Designing a nanobody against RNA-free ribonuclease P

The target was RNA-free ribonuclease P from Thermococcus kodakarensis: MKFVLDTSIFVNPEVRKNFGDNPTEAMKTFLSYAEKLFGKVEFYMPPGIYREVMHFVDSEELRPAIELYIIKKPPNVHELKIPAFVVYELIEDIRRRIDKGLRVAEKAVRESVLDTDNVDNIIQKLRRNYRRALREGIVDSKEDFELILLAMELDATIVSADVGILTWAQKMGIKWVDSSVFREVLEGLVEKLEGKNL

The starting nanobody, numbered sequentially along its chain, was: QVQLVESGGGMVQPGGSLRLSCAASGFTNDNSPMSWVRRAPGKGPEWVSYIYDFLDLTLYADSVKGRFTISRDNAKNTLYLQMNSLKPEDTALYYCARGFAPGDPLGYWGQGTQVTVSS

In silico complex, binder last:
Amino acid sequence: MKFVLDTSIFVNPEVRKNFGDNPTEAMKTFLSYAEKLFGKVEFYMPPGIYREVMHFVDSEELRPAIELYIIKKPPNVHELKIPAFVVYELIEDIRRRIDKGLRVAEKAVRESVLDTDNVDNIIQKLRRNYRRALREGIVDSKEDFELILLAMELDATIVSADVGILTWAQKMGIKWVDSSVFREVLEGLVEKLEGKNL
Amino acid sequence: QVQLVESGGGMVQPGGSLRLSCAASGFTNDNSPMSWVRRAPGKGPEWVSYIYDFLDLTLYADSVKGRFTISRDNAKNTLYLQMNSLKPEDTALYYCARGFAPGDPLGYWGQGTQVTVSS
């Protein structure tokens, strides 16, 4: 059984609180489950996700356990095949973001005509809203898509709290678990393993 | 279009049993985790049970563990909750849901079925 982990378990305050009060405590709690499940369950991260998590988990004490129980692996992007509908969805998402960006720009032009003394504030608002429009979508980073690709390659379950990532997993038939329930899932797996030994 | 329809609720005395059903439609595969969630009078939603066939995993809230059993018939696309040894505190509107709880990114739930446990 294999899981591909997102950053949210360790760094998102709304999700992380299920594992601990800070990223280091959350990692320590996770590693306690990973130790109990060793040999039955494997945990993976793409290198980009791993680097993101390690910005927040500042503990040399935990590093040996992290390296033992979390497998850093990039997806094999040159050999992996994706369904053609993925390209369709990406094209439509890009077109929708471009279209929304244009509407943001049009709104800024109309506002600048009505309030010519406030152009600098209107430009700041334009830049903010335009950046938001370009980031609003199913997948907004290379690192997010690497989670999806790695899960496909490994036939693994994705663990995330990101709507875009989970939407892709559902569409592609990739197994998924919301990060908010992941501690309960780990506890259930440990309980099942210990019950089998009894 | 995803649609979830709960049934099997009713009135029962303490210590009694009920079996809830959830007919699901609009799912094109069986990869979705499913849950039972309840809402008691004057309270927010409370997670009850979770099933994910792909992980061969069932989970229960501590308050129902040992009394309730979640199951799924994928051929009928139906989720079940067998409720035994019912208590007055189990009185609630019971929902089946895709995912874990309200606010789940891919969560979807039905209208609910009322369970009332009183002497």

Every structure and binding outcome here was predicted by computation, and none was measured.

The first design made three mutations in the binder's CDR3, Phe100Val/Pro102Arg/Leu106Phe. The old residues had no contacts we could assign, because the starting nanobody could not be placed reliably. The combination was predicted to be beneficial and became the baseline. Phe106 lay against target Leu166, Thr167, Gln170 and Trp176, Val100 met target Asp178, and Arg102 found no lasting partner. The aromatic ring plausibly suited this meeting of helix and strand, although the three mutations shared the credit.

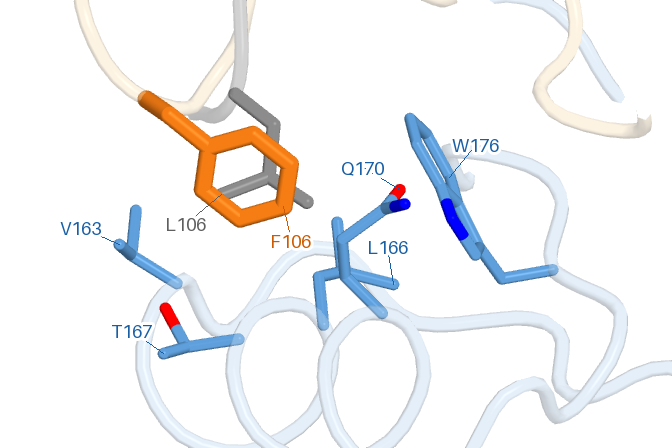
Leu106Phe is shown with target Leu166, Thr167, Gln170 and Trp176, with the old side chain gray, the new one orange and target residues blue. Throughout, dashed lines are the polar contacts of just the one model drawn; some don't hold up in repeat predictions, and the text doesn't count them.

Next came Asn29Phe/Ser32Val/Phe106Leu. In CDR1, Asn29 had grazed target Gly173 and Ser32 had hydrogen-bonded to target Gln170, while Phe106 had covered the patch just described. The design was predicted to be deleterious, with some doubt, and the baseline stood. No dependable pose emerged, perhaps because a hydroxyl and a ring near Gln170 were removed together.

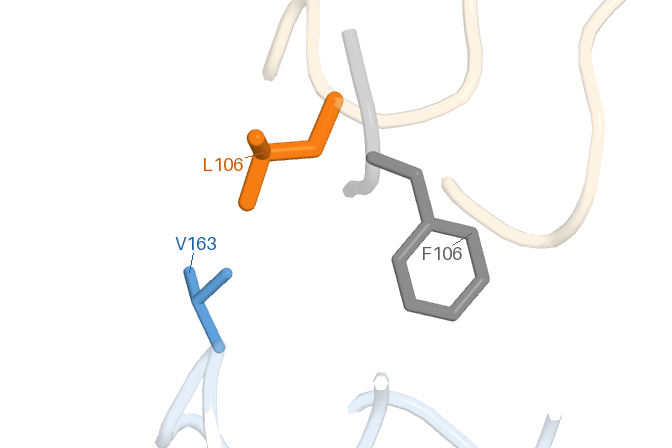
Phe106Leu is shown near target Val163, with the old binder laid onto the new pose.

Val100Phe/Phe106Leu restored two starting residues, replacing the valine on target Asp178 and the ring beside target Leu166 and Trp176. This was expected to hurt. The binder's placement became uncertain, suggesting that Arg102, the only remaining difference from the start, could not settle it alone.

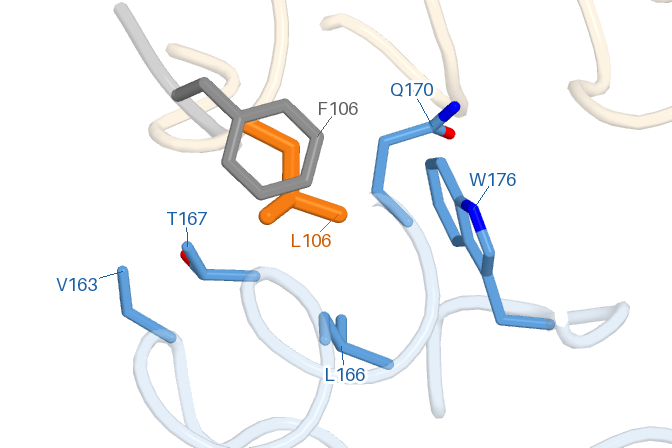
Phe106Leu is shown with target Leu166, Thr167, Gln170 and Trp176.

Asp30Ser/Val100Phe changed the same valine on target Asp178, along with a CDR1 aspartate that had no regular partner. The pair was expected to help slightly and became the baseline. Ser30 remained free, while Phe100 reached target Ser180 as well as Asp178. Either the broader packing or the removal of a negative charge might have supplied the small gain.

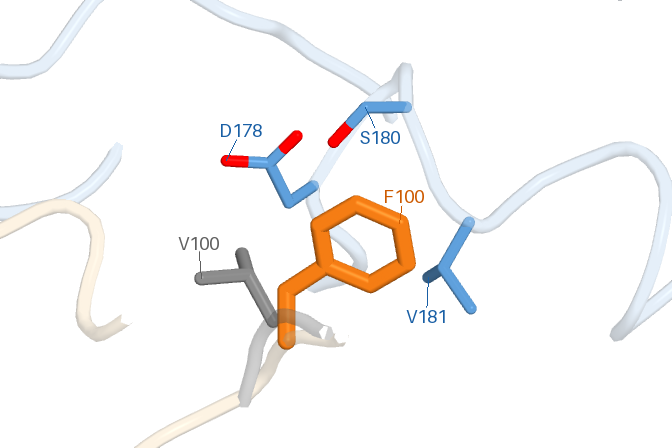
Val100Phe is shown with target Asp178, Ser180 and Val181.

In Asn29Phe/Pro33His/Phe100Val, the asparagine had no consistent contact, CDR1's Pro33 had rested on target Trp176, and Phe100 had touched target Asp178 and Ser180. The design was predicted to be strongly deleterious and had no reliable pose. Valine had already been tolerated at position 100, so suspicion fell on the CDR1 mutations. Proline both restrains a loop and stacks well on aromatic rings.

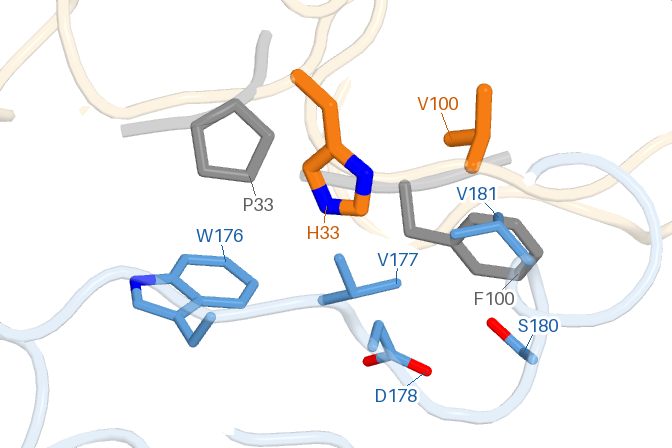
Pro33His/Phe100Val is shown with target Trp176, Asp178 and Ser180.

Ala101Gly/Arg102Pro/Phe106Leu lay entirely within CDR3. Ala101 had no stable partner, Arg102 in this baseline hydrogen-bonded to target Asn18, and Phe106 sat on target Leu166, Thr167 and Trp176. These mutations were expected to hurt. With no trustworthy complex to inspect, the lost ring, the lost hydrogen bond and altered loop flexibility all remained possible causes.

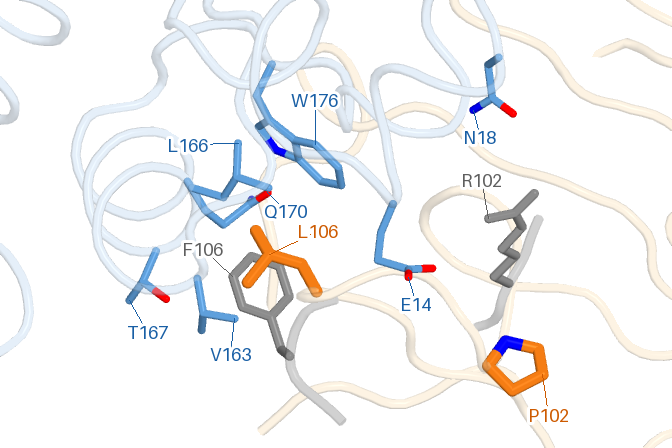
Arg102Pro/Phe106Leu is shown with target Asn18, Leu166, Thr167 and Trp176.

Pro33His/Leu55Gly/Phe100Ile touched all three loops. Pro33 had met target Trp176, CDR2's Leu55 had met target Met1 and Phe3, and Phe100 had met target Asp178 and Ser180. The set was predicted to be highly deleterious, and the binder could no longer be positioned with confidence. Disturbing three nonpolar contacts at once was probably too much, especially as glycine offers no side chain to pack.

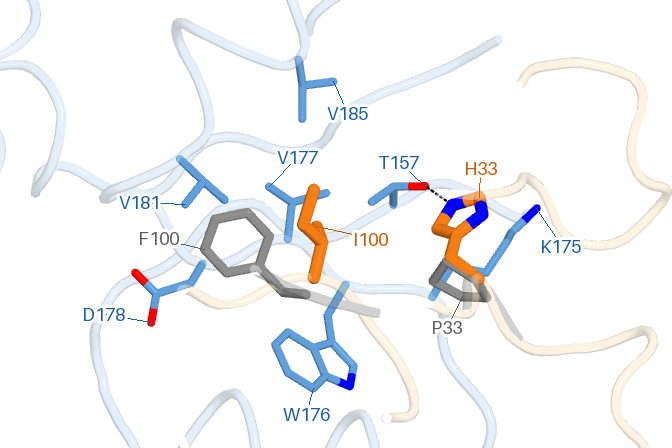
Pro33His/Phe100Ile is shown with target Lys175, Trp176 and Asp178, with the old binder laid onto the new pose.

Then came Asn31Tyr/Leu59Arg/Arg102Ile. Asn31 had brushed target Trp176, Leu59 had leaned on target Glu184 and Val185, and Arg102 had bonded to target Asn18. The design was expected to hurt. Tyr31 reached target Gly173, Ile102 had no partner, and Arg59 touched target Gly188 and formed salt bridges with Glu184 and Glu191. Some packing appeared elsewhere, but binder Tyr50 left target Val181 and Val185, and binder Tyr52 lost a hydrogen bond. Exposed salt bridges compete with water and may not have repaid those losses.

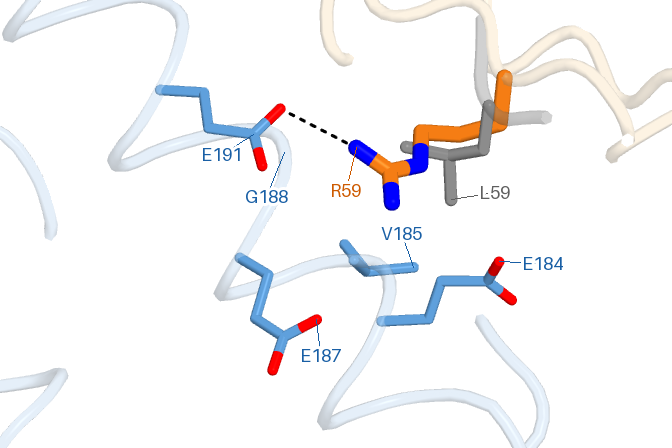
Leu59Arg is shown with target Glu184, Val185, Gly188 and Glu191.

Tyr52Phe/Phe100Val/Pro105Met followed. In CDR2, Tyr52 had lain along target Lys175, Trp176 and Val177, hydrogen-bonding to the Trp176 backbone. Phe100 had touched target Asp178 and Ser180, and Pro105 had touched target Leu166 and Trp176. This design was predicted to be strongly beneficial and became the baseline. Phe52 now sat against target Val177 and Val185, Val100 kept Asp178, and Met105 spanned target Val163, Leu166, Trp176 and Asp178. Binder Phe54 also gained target Thr157 and Val177. A ring without a hydroxyl plausibly suited the two valines, and flexible methionine could reach further than proline, though neither mutation was tested alone.

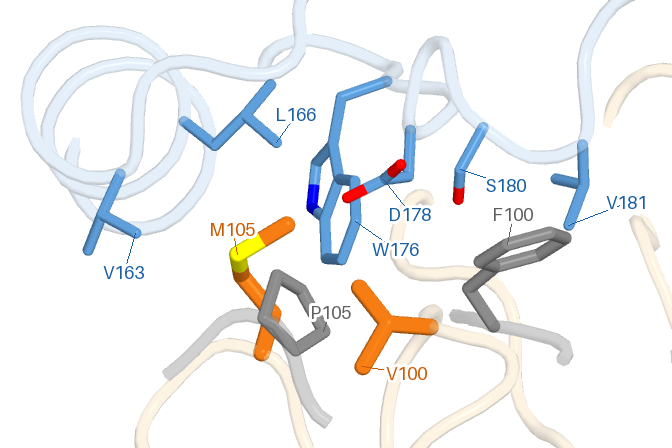
Phe100Val/Pro105Met is shown with target Val163, Leu166, Trp176 and Asp178.

Pro33His/Gly107Val replaced the proline on target Trp176 and a CDR3 glycine with no regular contact. The pair was predicted to be deleterious. Neither new side chain engaged the target consistently. Binder Asn29 and Asn31 found new hydrogen bonds around target Gln170, but the bonds from Ser32 to Gln170 and from Asn31 to the target's Gly173 backbone disappeared, suggesting a less favorable arrangement of CDR1.

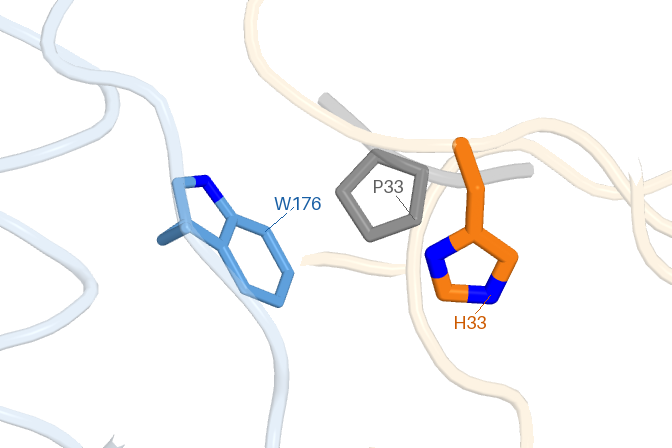
Pro33His is shown with target Trp176.

With Ser32Ala/Phe54Ala, the residues changed were the serine bonded to target Gln170 and the CDR2 ring lying across target Thr157, Lys175 and Val177. This was expected to hurt badly. Ala32 touched target Trp176, Ala54 retained only Lys175, and binder Phe52, Leu57 and Val100 each gave up some of their earlier packing. Alanine could supply neither the hydrogen bond nor the broad cover for the target's strands, which likely explained the loss.

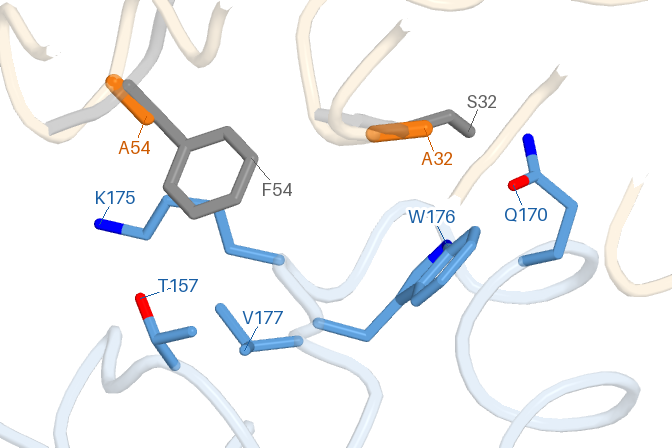
Ser32Ala/Phe54Ala is shown with target Thr157, Gln170, Lys175 and Val177.

Pro33His/Asp104Glu paired the proline on target Trp176 with a CDR3 aspartate that lacked a stable partner. It was predicted to be strongly deleterious. The binder shifted, bringing His33 against target Met1, Thr157 and Lys175 with a hydrogen bond to Thr157, while Glu104 stayed free. Binder Asp53 gained a salt bridge to Lys175, but this apparently did not make up for CDR1's lost bonds to target Gln170 and Gly173.

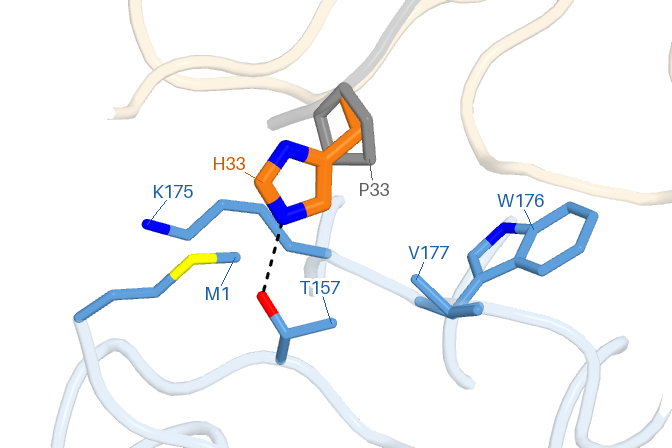
Pro33His is shown with target Met1, Thr157, Lys175 and Trp176, with the old binder laid onto the new pose.

Ser32Trp/Pro33Tyr/Phe54Met changed the partners of target Gln170, of Trp176, and of the Thr157, Lys175 and Val177 patch, respectively. The mutations were expected to hurt. Trp32 still hydrogen-bonded to Gln170, and Tyr33 met target Trp176 and Val181, but Met54 held only Lys175. The larger CDR1 residues thus found room, and the cost may have come from thinner packing at position 54 or the rearranged contacts of binder Asn31.

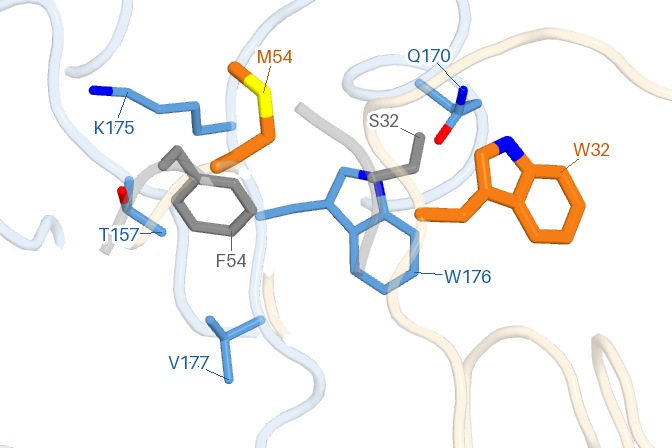
Ser32Trp/Phe54Met is shown with target Thr157, Gln170, Lys175 and Val177.

In Asn29Phe/Ser32Ala/Phe54His, Asn29 had skimmed target Gln170 and Gly173, Ser32 had bonded to Gln170, and Phe54 had covered the same strand patch. The design was predicted to be deleterious. Phe29 found no partner and Ala32 made only glancing contact. His54 kept target Thr157 and Lys175 and bonded to the Trp176 backbone, but lost Val177. A polar ring may have suited that valine less well, though the missing serine bond could also have mattered.

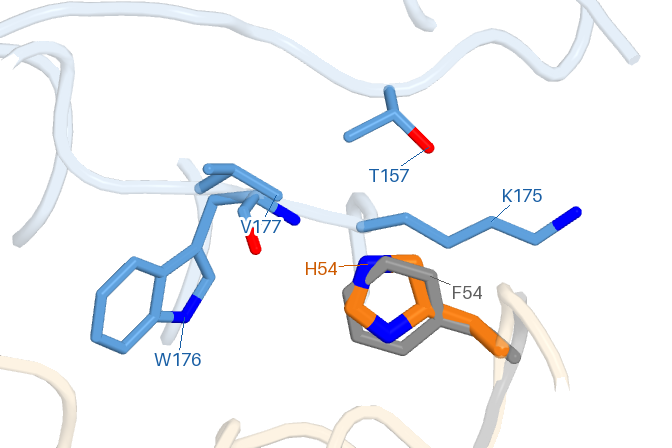
Phe54His is shown with target Thr157, Lys175, Trp176 and Val177.

Asp56Tyr/Arg98Val/Phe106Leu replaced a CDR2 aspartate salt-bridged to target Lys192, an arginine grazing target Gln170 and Trp176, and the ring on the target's Leu166 patch. It was expected to hurt, although this was uncertain. Tyr56 kept only the backbone hydrogen bond to Lys192, whereas Val98 and Leu106 retained their predecessors' partners. Losing the charge pair was a plausible cost, as was leucine's smaller surface, even though binder Arg102 gained a salt bridge to target Asp178.

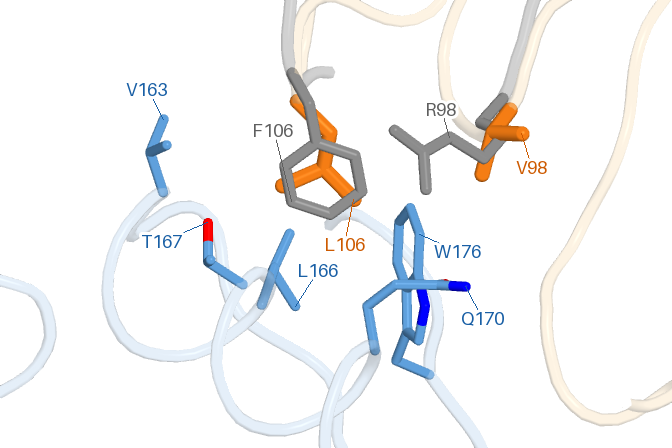
Arg98Val/Phe106Leu is shown with target Leu166, Thr167, Gln170 and Trp176.

Ser32Trp/Pro33Val altered the neighbors that held target Gln170 and Trp176. Together they were predicted to be deleterious. The binder moved, leaving Trp32 without a lasting contact and Val33 on target Lys175, while binder Tyr50 lost target Val181. Tryptophan had reached Gln170 in an earlier design, so its fit seemed to depend on the accompanying mutations.

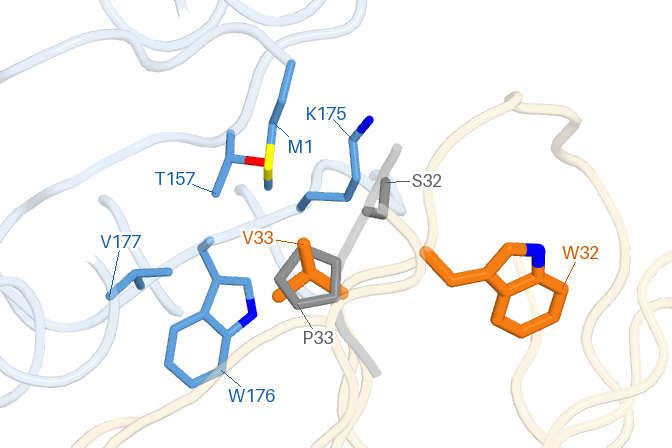
Ser32Trp/Pro33Val is shown with target Lys175 and Trp176, with the old binder laid onto the new pose.

Ser32Ala/Pro33His/Phe54Ala again changed the residues on target Gln170, Trp176 and the patch around Val177. This combination was expected to hurt greatly. Ala32 touched Trp176, and His33 lay against Trp176 and Val177 while bonding to the target's Asp178 backbone. Ala54 again reached only target Lys175. The histidine's new contacts apparently could not offset the two alanines.

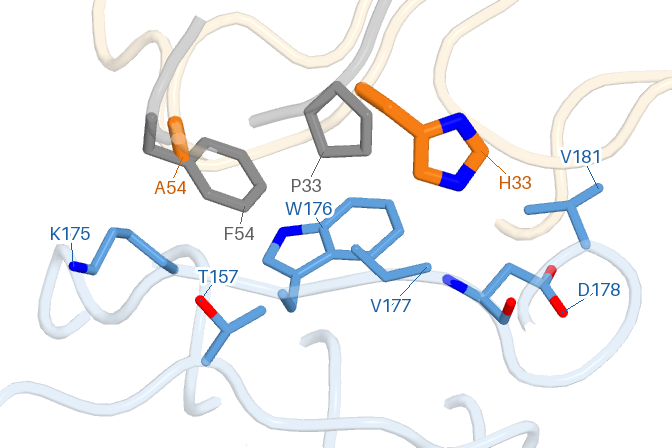
Pro33His/Phe54Ala is shown with target Lys175, Trp176, Val177 and Asp178.

Asn29Phe/Ser32Ala/Pro33His stayed within CDR1, where the old residues had brushed target Gly173, bonded to Gln170 and rested on Trp176. It was predicted to be about neutral, and the baseline was kept. In a shifted pose, Phe29 was free, Ala32 grazed target Lys175, and His33 lay on Lys175 and bonded to target Thr157. Binder Asn31 bonded to target Asp155 and Lys175, and binder Asp53 formed a salt bridge with that lysine. These gains may have balanced the losses, but the contacts did not fully explain why Pro33His/Asp104Glu, which shared several of them, fared so differently.

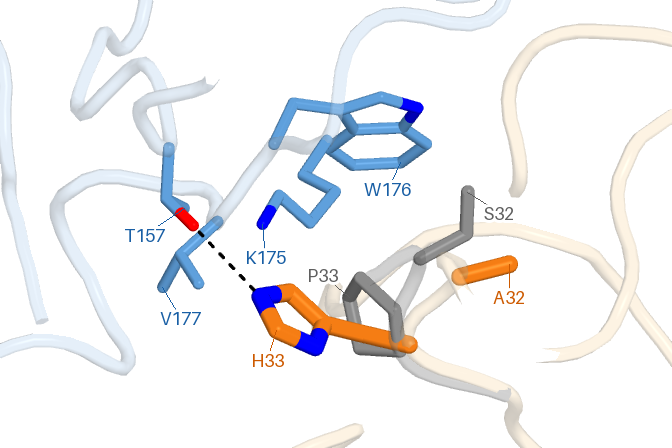
Ser32Ala/Pro33His is shown with target Thr157, Lys175 and Trp176, with the old binder laid onto the new pose.

In Leu57Thr/Val100Asn/Ala101Ile, CDR2's Leu57 had nestled against Val185, Gly188 and Leu189 on a target helix, Val100 had touched target Asp178, and Ala101 had been free. The design was predicted to be severely deleterious and gave no credible pose. A short, polar threonine probably matched that nonpolar helix face poorly, though the CDR3 mutations could have contributed.

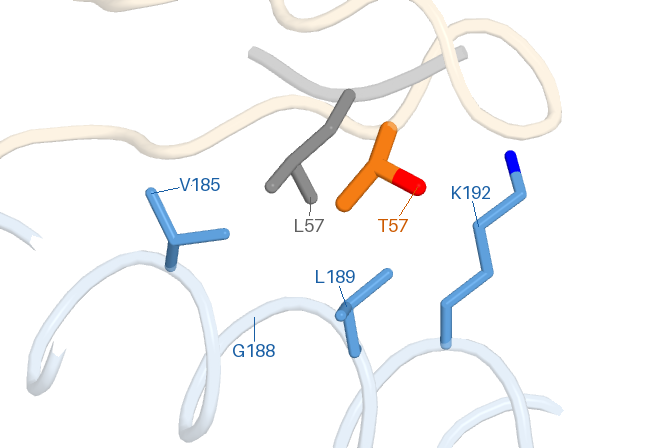
Leu57Thr is shown with target Val185, Gly188, Leu189 and Lys192.

The best design overall was therefore the baseline established by Tyr52Phe/Phe100Val/Pro105Met. Relative to the start it carried Asp30Ser/Tyr52Phe/Phe100Val/Pro102Arg/Pro105Met/Leu106Phe, a set predicted to be strongly beneficial, with moderate confidence in the modeled interface.

Its sequence was: QVQLVESGGGMVQPGGSLRLSCAASGFTNSNSPMSWVRRAPGKGPEWVSYIFDFLDLTLYADSVKGRFTISRDNAKNTLYLQMNSLKPEDTALYYCARGVARGDMFGYWGQGTQVTVSS

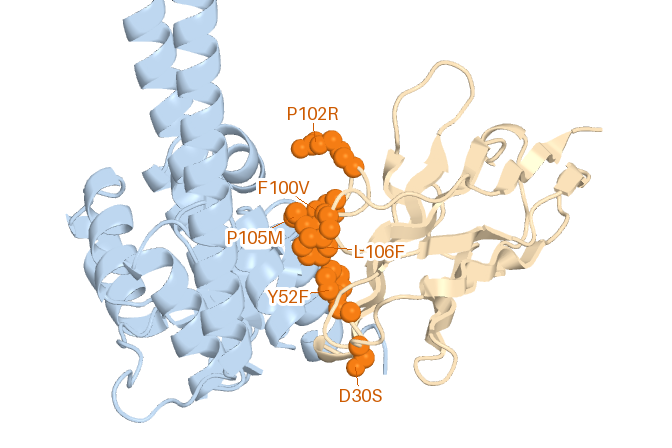
The whole complex is shown with the target pale blue, the binder pale orange and side chains that differ from the start as orange spheres.

So what did this target want from a binder? The predictions favored broad hydrophobic packing on both sides of its Trp176 strand. In CDR3, that meant flexible Met105 and aromatic Phe106 over target Leu166 and Trp176, with valine or phenylalanine tolerated at position 100. In CDR2, it meant Phe52 and Phe54 around target Val177, Leu55 on target Met1 and Phe3, and Leu57 and Leu59 along the target's Val185 helix. Binder Pro33 sat on Trp176 itself, and polar contacts completed the interface, from binder Asn31, Ser32 and Asp56 to target Gly173, Gln170 and Lys192, respectively.

The predictions disfavored designs that made those hydrophobic CDR2 residues smaller or more polar, or returned position 106 to leucine. Replacing Ser32 or Pro33 was at best neutral, and new hydrogen bonds or salt bridges seldom made up for disturbed packing. Because the mutations always came in groups, these preferences were inferences from combinations, best supported where several designs agreed.